A tyrosine on one strand of the target lay at the heart of this binding site, with a hydrophobic patch nearby and an arginine next in the chain. The target was a UPAR/Ly6 domain of the urokinase plasminogen activator surface receptor from Chlorocebus aethiops, and the binder was an antibody Fv. All structures and binding outcomes here were computed predictions, not laboratory measurements.

Target sequence: LRCMQCKSNGDCRVEECALGQDLCRTTIVRMWEEGEELELVEKSCTHSEKTNRTMSYRTGLKITSLTEVVCGLDLCNQGNSGRAVTFSRSRY

Starting design: VH: QVQLVQSGAEVKKPGASVKVSCKAFGYTFTDSDIHWVRQAPGQGLEWVGWIDTGDGETNYAQKFQGRVTMTRDTSISTAYMELSRLRSDDTAVYYCARNGRSSSLFRIWGQGTMVTVSS VL: DIQMTQSPSSVSASVGDRVTIACRASESVFYSLNWYQQRPGKAPQLLIYAASKLASGVPSRFSGSGSGTDFTLTINSLQPEDFATYYCQQDLLEPFTFGGGTKLEIK

Structure prediction before any mutation:
Amino acid sequence: LRCMQCKSNGDCRVEECALGQDLCRTTIVRMWEEGEELELVEKSCTHSEKTNRTMSYRTGLKITSLTEVVCGLDLCNQGNSGRAVTFSRSRY
Amino acid sequence: QVQLVQSGAEVKKPGASVKVSCKAFGYTFTDSDIHWVRQAPGQGLEWVGWIDTGDGETNYAQKFQGRVTMTRDTSISTAYMELSRLRSDDTAVYYCARNGRSSSLFRIWGQGTMVTVSS
Amino acid sequence: DIQMTQSPSSVSASVGDRVTIACRASESVFYSLNWYQQRPGKAPQLLIYAASKLASGVPSRFSGSGSGTDFTLTINSLQPEDFATYYCQQDLLEPFTFGGGTKLEIK
């Protein structure tokens, strides 16, 4: 299985998945803190037991939302690349 | 100044309960969460959960669900953690820590409360 | 749960040395990685947050780097007060998990 591997800075390459990694993932994290909004996107191969998940929570004034989508076809996590955005002086 | 002061050491038998207090000074108690973190002797740190001191909402690590209860009394700026059905592997120093007002970071920690569970 | 693995478990070093400590997460935590220092008998103290940002009052000889799953704490020119145990911690997903610690000892 091949998946897109993308770092949160937008650098992407094709990854050949290791044994036991039968899914591709796209993970989107949104954070709201101190009037700043940050969206980070990562993609990779992932473990075969992973499923789609969405969660959000608050710790202090920070709100974090995570959405993860998995798929099982060759390079299926290609696309949706417009979400990798870094605002202000945040270095997440 | 800003500080968290915890109750004194406890010695308990297996099966008992313990309630540790954490009194806040120097800030508006209801503006941040109180987290509880424990450390077994010679071991690392383990997150237990948090309480929102404003509305009393709690969230516990799954390992402690059903055995831990976190409460607070806003009139005396004090958070509590109660752990029931104690086992010998619950022997640890229990810390309370607060988030910063504008951040999720543990910047202020209590001094720790040693809880010893022995038969 | 996200497992945090630190290496090495202990390091012996001399005053003035440069030390690096590694932390690996079992899944990506993006930049949500903190470092704490704990001196014997004391509560932990925050050193680094958001992978690379120094907490208030922390000397510039401390630095953090990394993102995703692989992170490093670096101490340049060790001082006597730096001999302690260091923990990484992820705060992306609850339960917030800590690494096993790295004890930095005087040689």
């Amino acid at each position: 299985l091949r998946c897109m591997q993308c770092k949160s800075n937008g650098d992407c390459r094709v990854e050949e998945c290791a044994l036991g990694q039968d899914l591709c993932r796209t993970t989107i994290v949104r954070m709201w803190e101190e009037g700043e909004e940050l969206e980070l996107v990562e993609k990779s191969c992932t473990h075969s037991e992973k499923t789609n998940r969405t969660m959000s929570y608050r710790t202090g004034l920070k709100i974090t939302s995570l959405t993860e989508v998995v798929c099982g076809l060759d390079l299926c996590n290609q696309g949706n690349s417009g979400r990798a955005v870094t605002f202000s002086r945040s270095r997440y | 100044q800003v500080q968290l002061v915890q109750s004194g050491a406890e010695v308990k038998k297996p099966g008992a309960s313990v309630k540790v207090s954490c009194k806040a000074f120097g800030y508006t108690f209801t503006d941040s969460d109180i987290h509880w973190v424990r450390q077994a002797p010679g071991q690392g740190l383990e997150w237990v959960g948090w309480i929102d001191t404003g509305d009393g909402e709690t969230n516990y690590a799954q390992k402690f669900q059903g055995r831990v209860t976190m409460t607070r009394d806003t009139s005396i700026s004090t958070a509590y953690m109660e752990l029931s059905r104690l086992r010998s592997d619950d022997t640890a120093v229990y810390y309370c820590a607060r988030n910063g007002r504008s951040s999720s970071l543990f910047r202020i920690w209590g001094q720790g409360t040693m809880v010893t569970v022995s038969s | 749960d996200i497992q945090m693995t630190q290496s090495p478990s202990s390091v012996s070093a001399s005053v003035g040395d440069r030390v690096t400590i590694a932390c690996r997460a079992s899944e990506s935590v993006f930049y949500s990685l903190n470092w704490y220092q704990q001196r014997p008998g004391k509560a932990p103290q925050l050193l680094i947050y958001a992978a690379s940002k120094l907490a208030s009052g922390v000397p510039s000889r401390f630095s953090g780097s990394g993102s995703g799953t692989d992170f490093t704490l670096t101490i340049n020119s060790l001082q006597p007060e730096d001999f302690a145990t260091y923990y990484c911690q992820q705060d992306l997903l609850e339960p917030f998990t800590f690494g096993g610690g790295t004890k930095l000892e005087i040689k």

Binder residues are marked HC or LC for the heavy or light chain, and unmarked residues belong to the target. Numbering runs sequentially along each chain. Each step mutated the best design so far, called the parent.

In the starting model, LC Phe30 rested against Thr27, Val29, Leu40, Val41 and Glu42. LC Leu92 covered Val29, LC Leu93 covered Met55 and Leu66, and both hydrogen-bonded through their backbones to that tyrosine, Tyr57. HC Asp33 and HC Asp52 formed salt bridges with Arg58, while LC Glu27 paired with Arg53.

In step 1, LC Tyr31Glu seemed to do nothing to predicted binding. The tyrosine, in CDR-L1, had only grazed Ser8 and Leu40, and the glutamate grazed Ser8 alone. The ring probably buried too little surface to be missed. The starting design remained the parent.

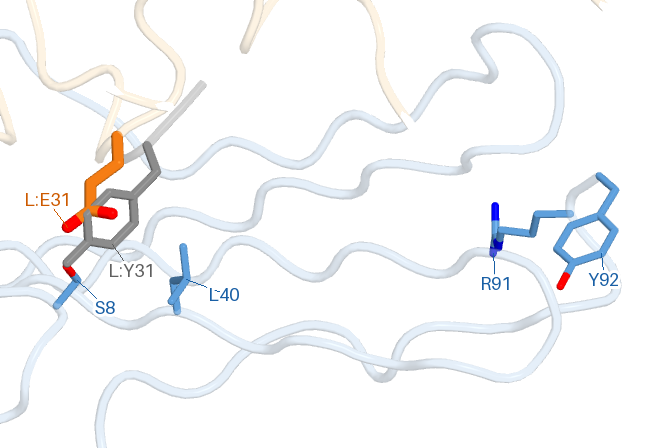
LC Tyr31Glu, with the old side chain gray, the new one orange, and target residues Ser8, Leu40, Arg91 and Tyr92 blue. Each close-up shows one of several predicted models, with close polar atoms joined by dashes; some don't hold up in repeat predictions, and the text doesn't count them.

Step 2 combined HC Asp52Asn, HC Ser102Tyr and LC Leu92Trp, and judged against the parent, its modelled hold was far looser. The original residues had respectively paired with Arg58, hydrogen-bonded to Glu34, and engaged Val29 and Tyr57. The variant could not be placed reliably, so its contacts were unknown. Lost charge or crowding by the larger rings might have been responsible.

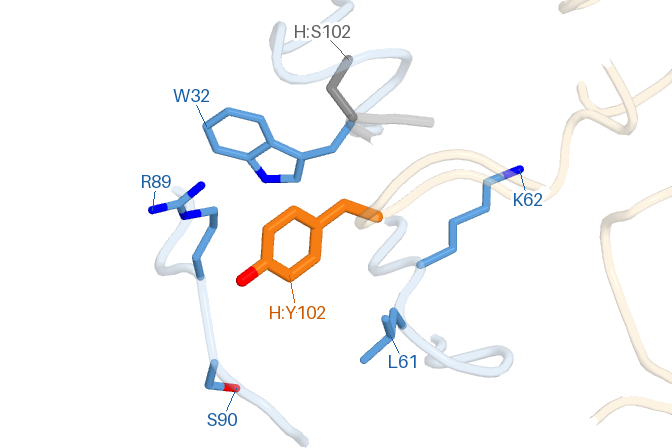
HC Ser102Tyr near target Trp32, Leu61 and Lys62, with the old binder overlaid on the new pose.

For HC Asn99His, LC Phe30Tyr and LC Asp91Trp in step 3, the predicted change in binding was a large decrease. HC Asn99 had brushed Thr59 and Gly60, and LC Asp91 had brushed Tyr57, whereas LC Phe30 was extensively packed. No trustworthy arrangement emerged for the variant. A hydroxyl or an indole may have lacked room, but no single mutation could be blamed.

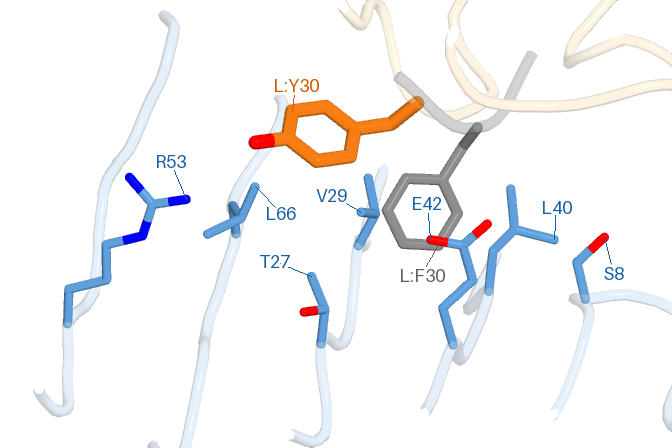
LC Phe30Tyr among target residues including Thr27, Val29, Leu40 and Glu42.

Step 4, with HC Asp33Asn, LC Ser32Leu and LC Glu94Met, was predicted to leave the antibody better able to bind. In CDR-H1, the asparagine gave up the aspartate's bonds to Arg58 and the Gly60 backbone and settled against Thr59. LC Leu32 in CDR-L1 and LC Met94 in CDR-L3 turned glancing contacts into packing on Met31 and Tyr57, respectively, and LC Leu92 reached Leu66. Burying more nonpolar surface plausibly outweighed the lost salt bridge. All three mutations passed into the new parent.

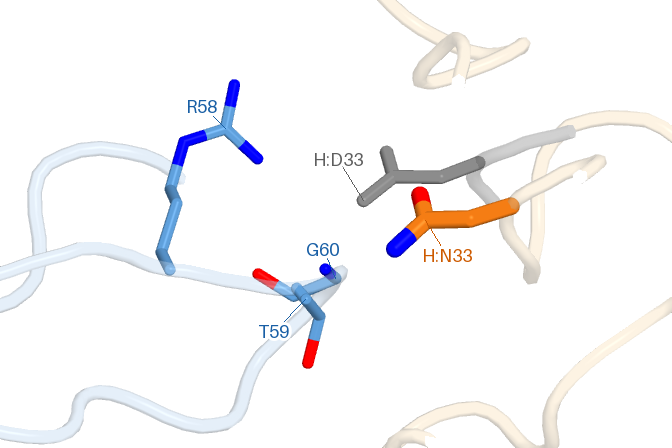
HC Asp33Asn beside target Arg58, Thr59 and Gly60.

With HC Arg101Trp in step 5, the computed hold was essentially unchanged. This CDR-H3 arginine had lain against Leu61 and shared a backbone hydrogen bond with it, whereas the tryptophan merely skimmed Glu33 and Glu34. LC Glu27 also lost a salt bridge to Lys50. New backbone bonds from HC Ser102 to Glu33 and Lys62 may have compensated. The mutation was not kept.

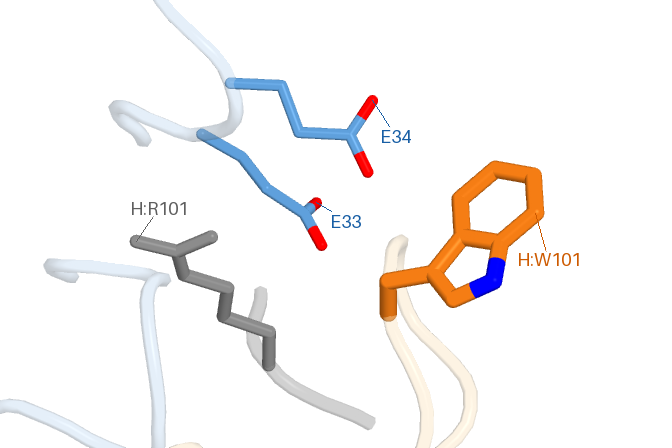
HC Arg101Trp near target Glu33 and Glu34, with the old binder overlaid on the new pose.

In step 6, HC Glu57Asp, HC Gly100Arg and HC Leu105Ile seemed neither to help nor to hurt predicted binding. Two previously unengaged CDR-H3 positions found partners, HC Arg100 pairing with Glu34 and HC Ile105 meeting Tyr92. Meanwhile, Arg58 lost its salt bridges to HC position 57 and HC Asp52. Gains and losses apparently balanced, and the parent stood.

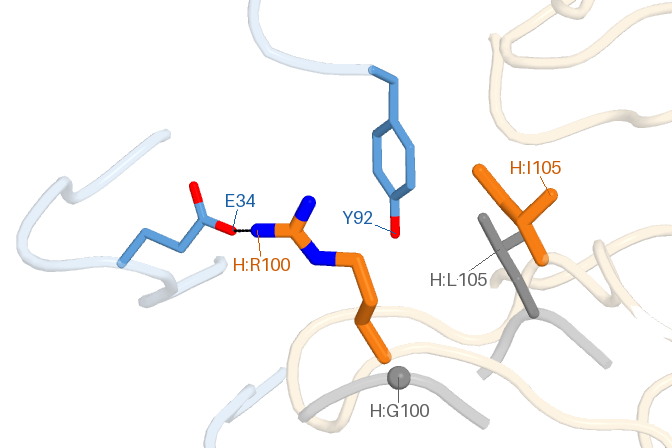
HC Gly100Arg and HC Leu105Ile with target Glu34 and Tyr92.

Step 7 introduced HC Gly54Tyr, HC Asn99Ser and LC Leu32Ser, and the modelled grip was neither firmer nor looser than the parent's. Neither new HC residue made a lasting contact. LC position 32 exchanged packing on Met31 for a hydrogen bond to Tyr92, suggesting that leucine was not indispensable there. None was carried forward.

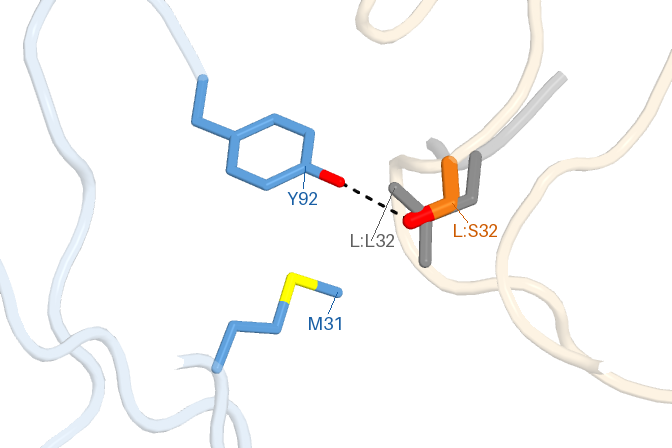
LC Leu32Ser with target Met31 and Tyr92.

For HC Asn33Gln, HC Ser102Lys and LC Leu93Ser in step 8, the prediction was a decrease in binding. The glutamine still met Thr59, and the lysine added a salt bridge to Glu34. However, the small polar serine kept Met55 but lost Leu66, and salt bridges to Arg58 and Lys50 disappeared elsewhere. Uncovering part of the hydrophobic patch was one plausible cost, and the set was dropped.

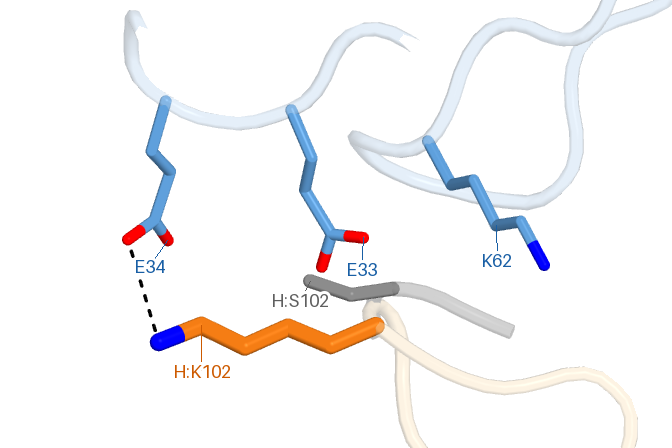
HC Ser102Lys near target Glu33, Glu34 and Lys62.

Step 9, HC Ser104Gln, was expected to leave the antibody about as able to bind as before. The CDR-H3 serine had only brushed Thr59, and the longer glutamine found no stable partner, so little seemed to be at stake. The serine stayed.

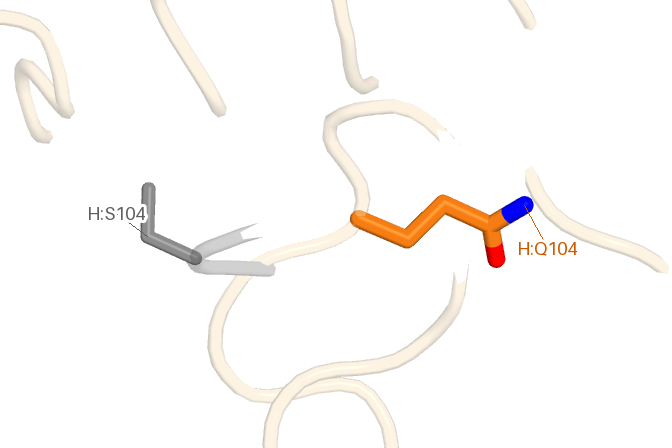
HC Ser104Gln, with the old binder overlaid on the new pose and no target residue near enough to draw.

With HC Glu57Asp, HC Leu105Ile and LC Ala55Gln in step 10, the predicted hold tightened. Shortening the CDR-H2 acid removed its salt bridge to Arg58, and the other two positions, in CDR-H3 and CDR-L2, had no persistent target contact before or after. These contacts did not explain the gain. All three mutations joined the parent.

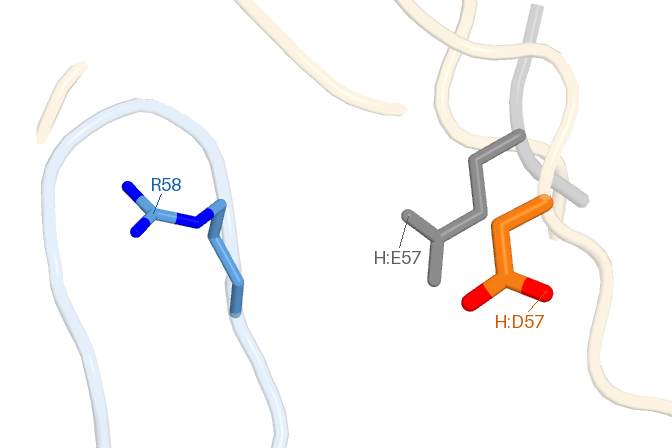
HC Glu57Asp beside target Arg58.

In step 11, HC Gly100Arg, HC Ser104Thr and HC Arg107Asp appeared to make no real difference to computed binding. HC Ser104 hydrogen-bonded to Thr59 in this parent, whereas threonine only grazed Tyr57 and Thr59. The other two positions stayed off the target. Bonds to the Arg58 and Leu61 backbones and packing on Met31 were also lost, with no evident compensation to explain the even result. The parent was retained.

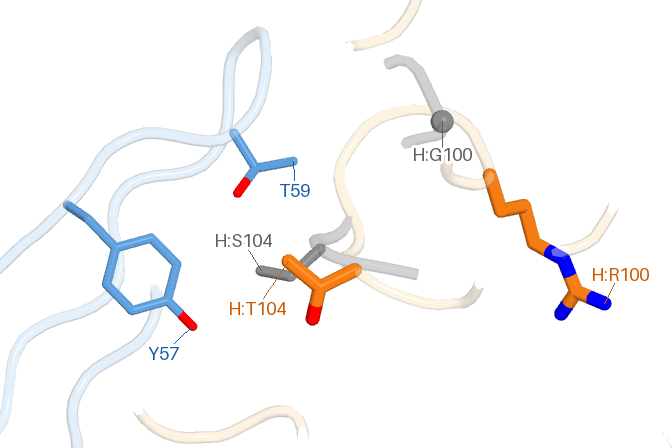
HC Ser104Thr and HC Gly100Arg with target Tyr57 and Thr59.

Step 12 brought HC Asn33Asp, HC Ser103Thr and LC Lys53Asn, and compared with the parent, the modelled hold was looser. HC position 33 switched its hydrogen bond from the backbone of Arg58 to that of Gly60. HC position 103 lost its backbone bond to Thr59, while LC position 53 remained out of contact. New salt bridges to Arg58 and Glu34 apparently could not offset the damage, which included backbone bonds involving Leu61 and Tyr57. The variant was discarded.

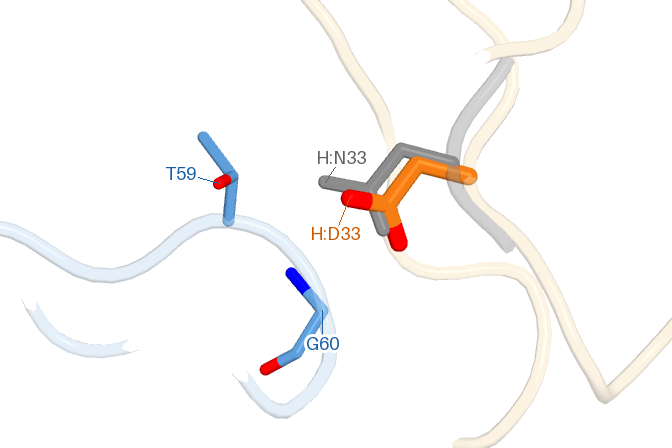
HC Asn33Asp near target Thr59 and Gly60, with the old binder overlaid on the new pose.

For HC Asn33Asp, LC Gln55Ala and LC Met94Glu in step 13, predicted binding fell steeply. All three restored starting residues. The aspartate again turned to Gly60, the glutamate hydrogen-bonded to Thr59 instead of covering Tyr57, and the alanine made no contact. The whole binder shifted. Charged groups are costly to strip of water, so two added acids may have suited this stretch poorly. The parent stood.

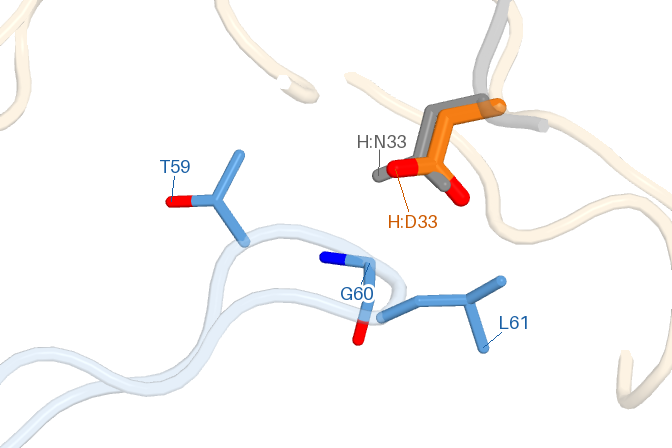
HC Asn33Asp with target Thr59, Gly60 and Leu61, the old binder superimposed on the new pose.

Step 14, with HC Ser102Tyr, LC Ser28Leu and LC Met94Trp, was predicted to leave the antibody less able to bind. The tyrosine lay against Glu33 and Leu61, the leucine against Thr27 and Glu42, and the tryptophan against Met55 and Tyr57. Yet the hydrogen bond from LC Ser28 to Glu42 vanished, as did the packing of LC Leu32 on Met31 and LC Leu92 on Leu66. The added bulk may have unseated its neighbours, and it was not kept.

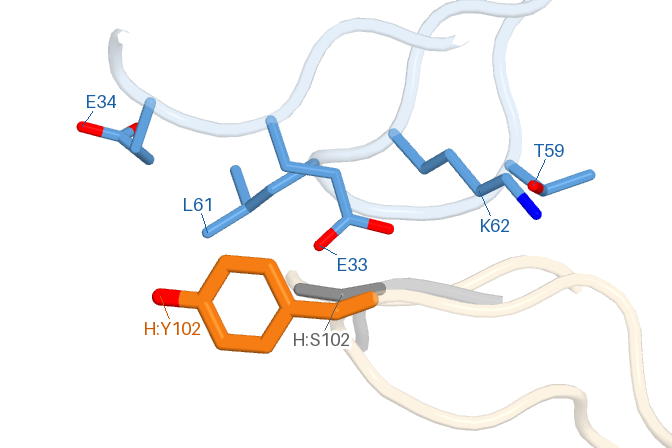
HC Ser102Tyr among target Glu33, Glu34, Thr59, Leu61 and Lys62.

With HC Gly100Arg alone in step 15, the computed hold loosened. Neither residue contacted the target steadily, but despite some gains elsewhere, hydrogen bonds were lost from HC Asn33 to Arg58, HC Arg101 to Leu61, and LC Asp91 to Tyr57. Glycine may have allowed a favorable loop shape, and accompanying mutations could have masked its loss in steps 6 and 11. The glycine stayed.

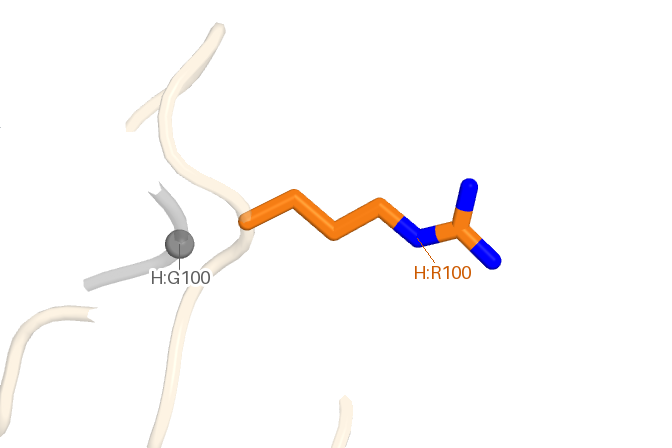
HC Gly100Arg, with no target residue near enough to draw.

In step 16, HC Asn33Gln, HC Arg101Met and LC Leu92Phe seemed to hurt predicted binding badly. The methionine and phenylalanine preserved their predecessors' contacts, while the glutamine lay on Thr59 and Gly60 without bonding to the Arg58 backbone. Other LC residues lost contacts with Val41, Met55 and Tyr57. An overlong amide or a ring crowding the hydrophobic patch could have contributed. The parent was unchanged.

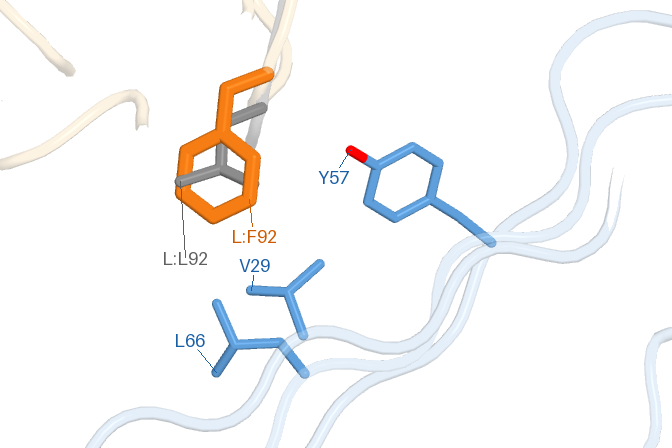
LC Leu92Phe with target Val29, Tyr57 and Leu66.

Step 17 combined HC Asp31Asn, HC Asp55Asn and HC Ser103Thr, and its modelled grip was weaker than the parent's. HC Asn31 lost a faint contact with Gly60, and HC Asn55 gained a hydrogen bond to Arg58. The threonine leaned on Thr59 and Lys62 but lacked the serine's backbone bond, and bonds to the Arg58 and Leu61 backbones disappeared. As in step 12, a branched side chain may have distorted CDR-H3, though it was never tested alone. The set was dropped.

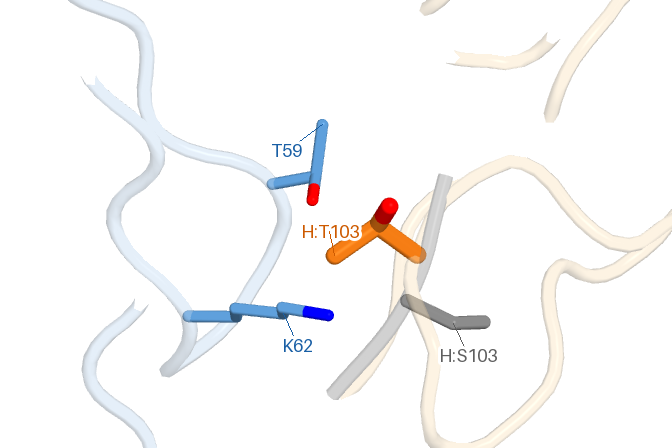
HC Ser103Thr beside target Thr59 and Lys62.

For LC Met94Leu in step 18, the predicted change in binding was an increase. Methionine had covered Tyr57, and leucine covered both Tyr57 and Met55. Because it came alone, this mutation could take the credit, and it was kept. Tryptophan had reached the same pair in step 14, so leucine's advantage may have been doing so compactly.

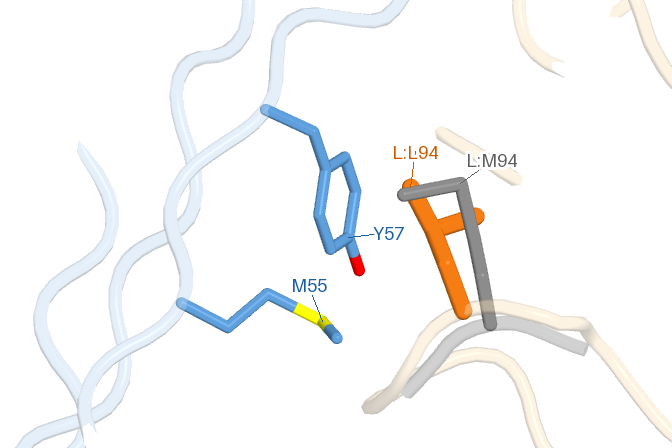
LC Met94Leu with target Met55 and Tyr57.

That variant was the best overall, with a confidently modelled interface and far better predicted binding than the start. It carried HC Asp33Asn, HC Glu57Asp, HC Leu105Ile, LC Ser32Leu, LC Ala55Gln and LC Glu94Leu.

Final design: VH: QVQLVQSGAEVKKPGASVKVSCKAFGYTFTDSNIHWVRQAPGQGLEWVGWIDTGDGDTNYAQKFQGRVTMTRDTSISTAYMELSRLRSDDTAVYYCARNGRSSSIFRIWGQGTMVTVSS VL: DIQMTQSPSSVSASVGDRVTIACRASESVFYLLNWYQQRPGKAPQLLIYAASKLQSGVPSRFSGSGSGTDFTLTINSLQPEDFATYYCQQDLLLPFTFGGGTKLEIK

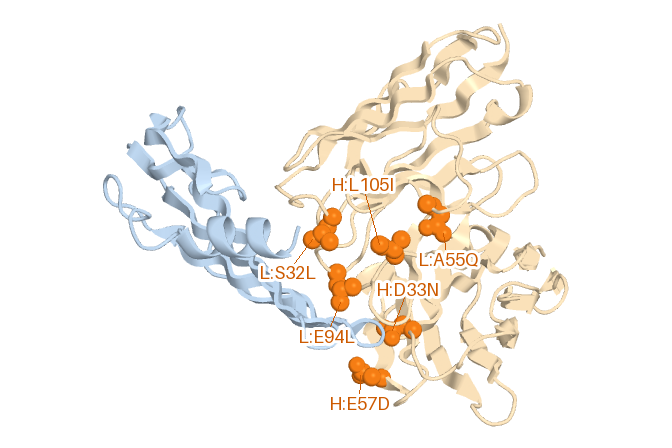
The final complex, with the target pale blue, the binder pale orange, and side chains that differ from the start as orange spheres.

The predictions favored a close-fitting hydrophobic surface on the LC: LC Phe30 over Val29 and Leu40, and leucines at LC positions 92, 93 and 94 over Val29, Met55, Tyr57 and Leu66. Leucine at LC position 94 had the cleanest support, while LC Leu32 on Met31 appeared more negotiable. Polar partners bordered this patch, with LC Glu27 facing Lys50 and Arg53, and LC Ser28 facing Glu42.

On the HC, the predictions favored hydrogen bonds along Arg58 to Leu61, with a short neutral amide at HC position 33, glycine at HC position 100 and serine at HC position 103. Extra salt bridges did not reliably help. Arginine at HC position 100 was disfavored on its own. The other warnings came from combined mutations and were less certain, but they pointed away from acids at HC position 33 and LC position 94, serine at LC position 93, and bulky aromatic rings at LC positions 91, 92 and 94.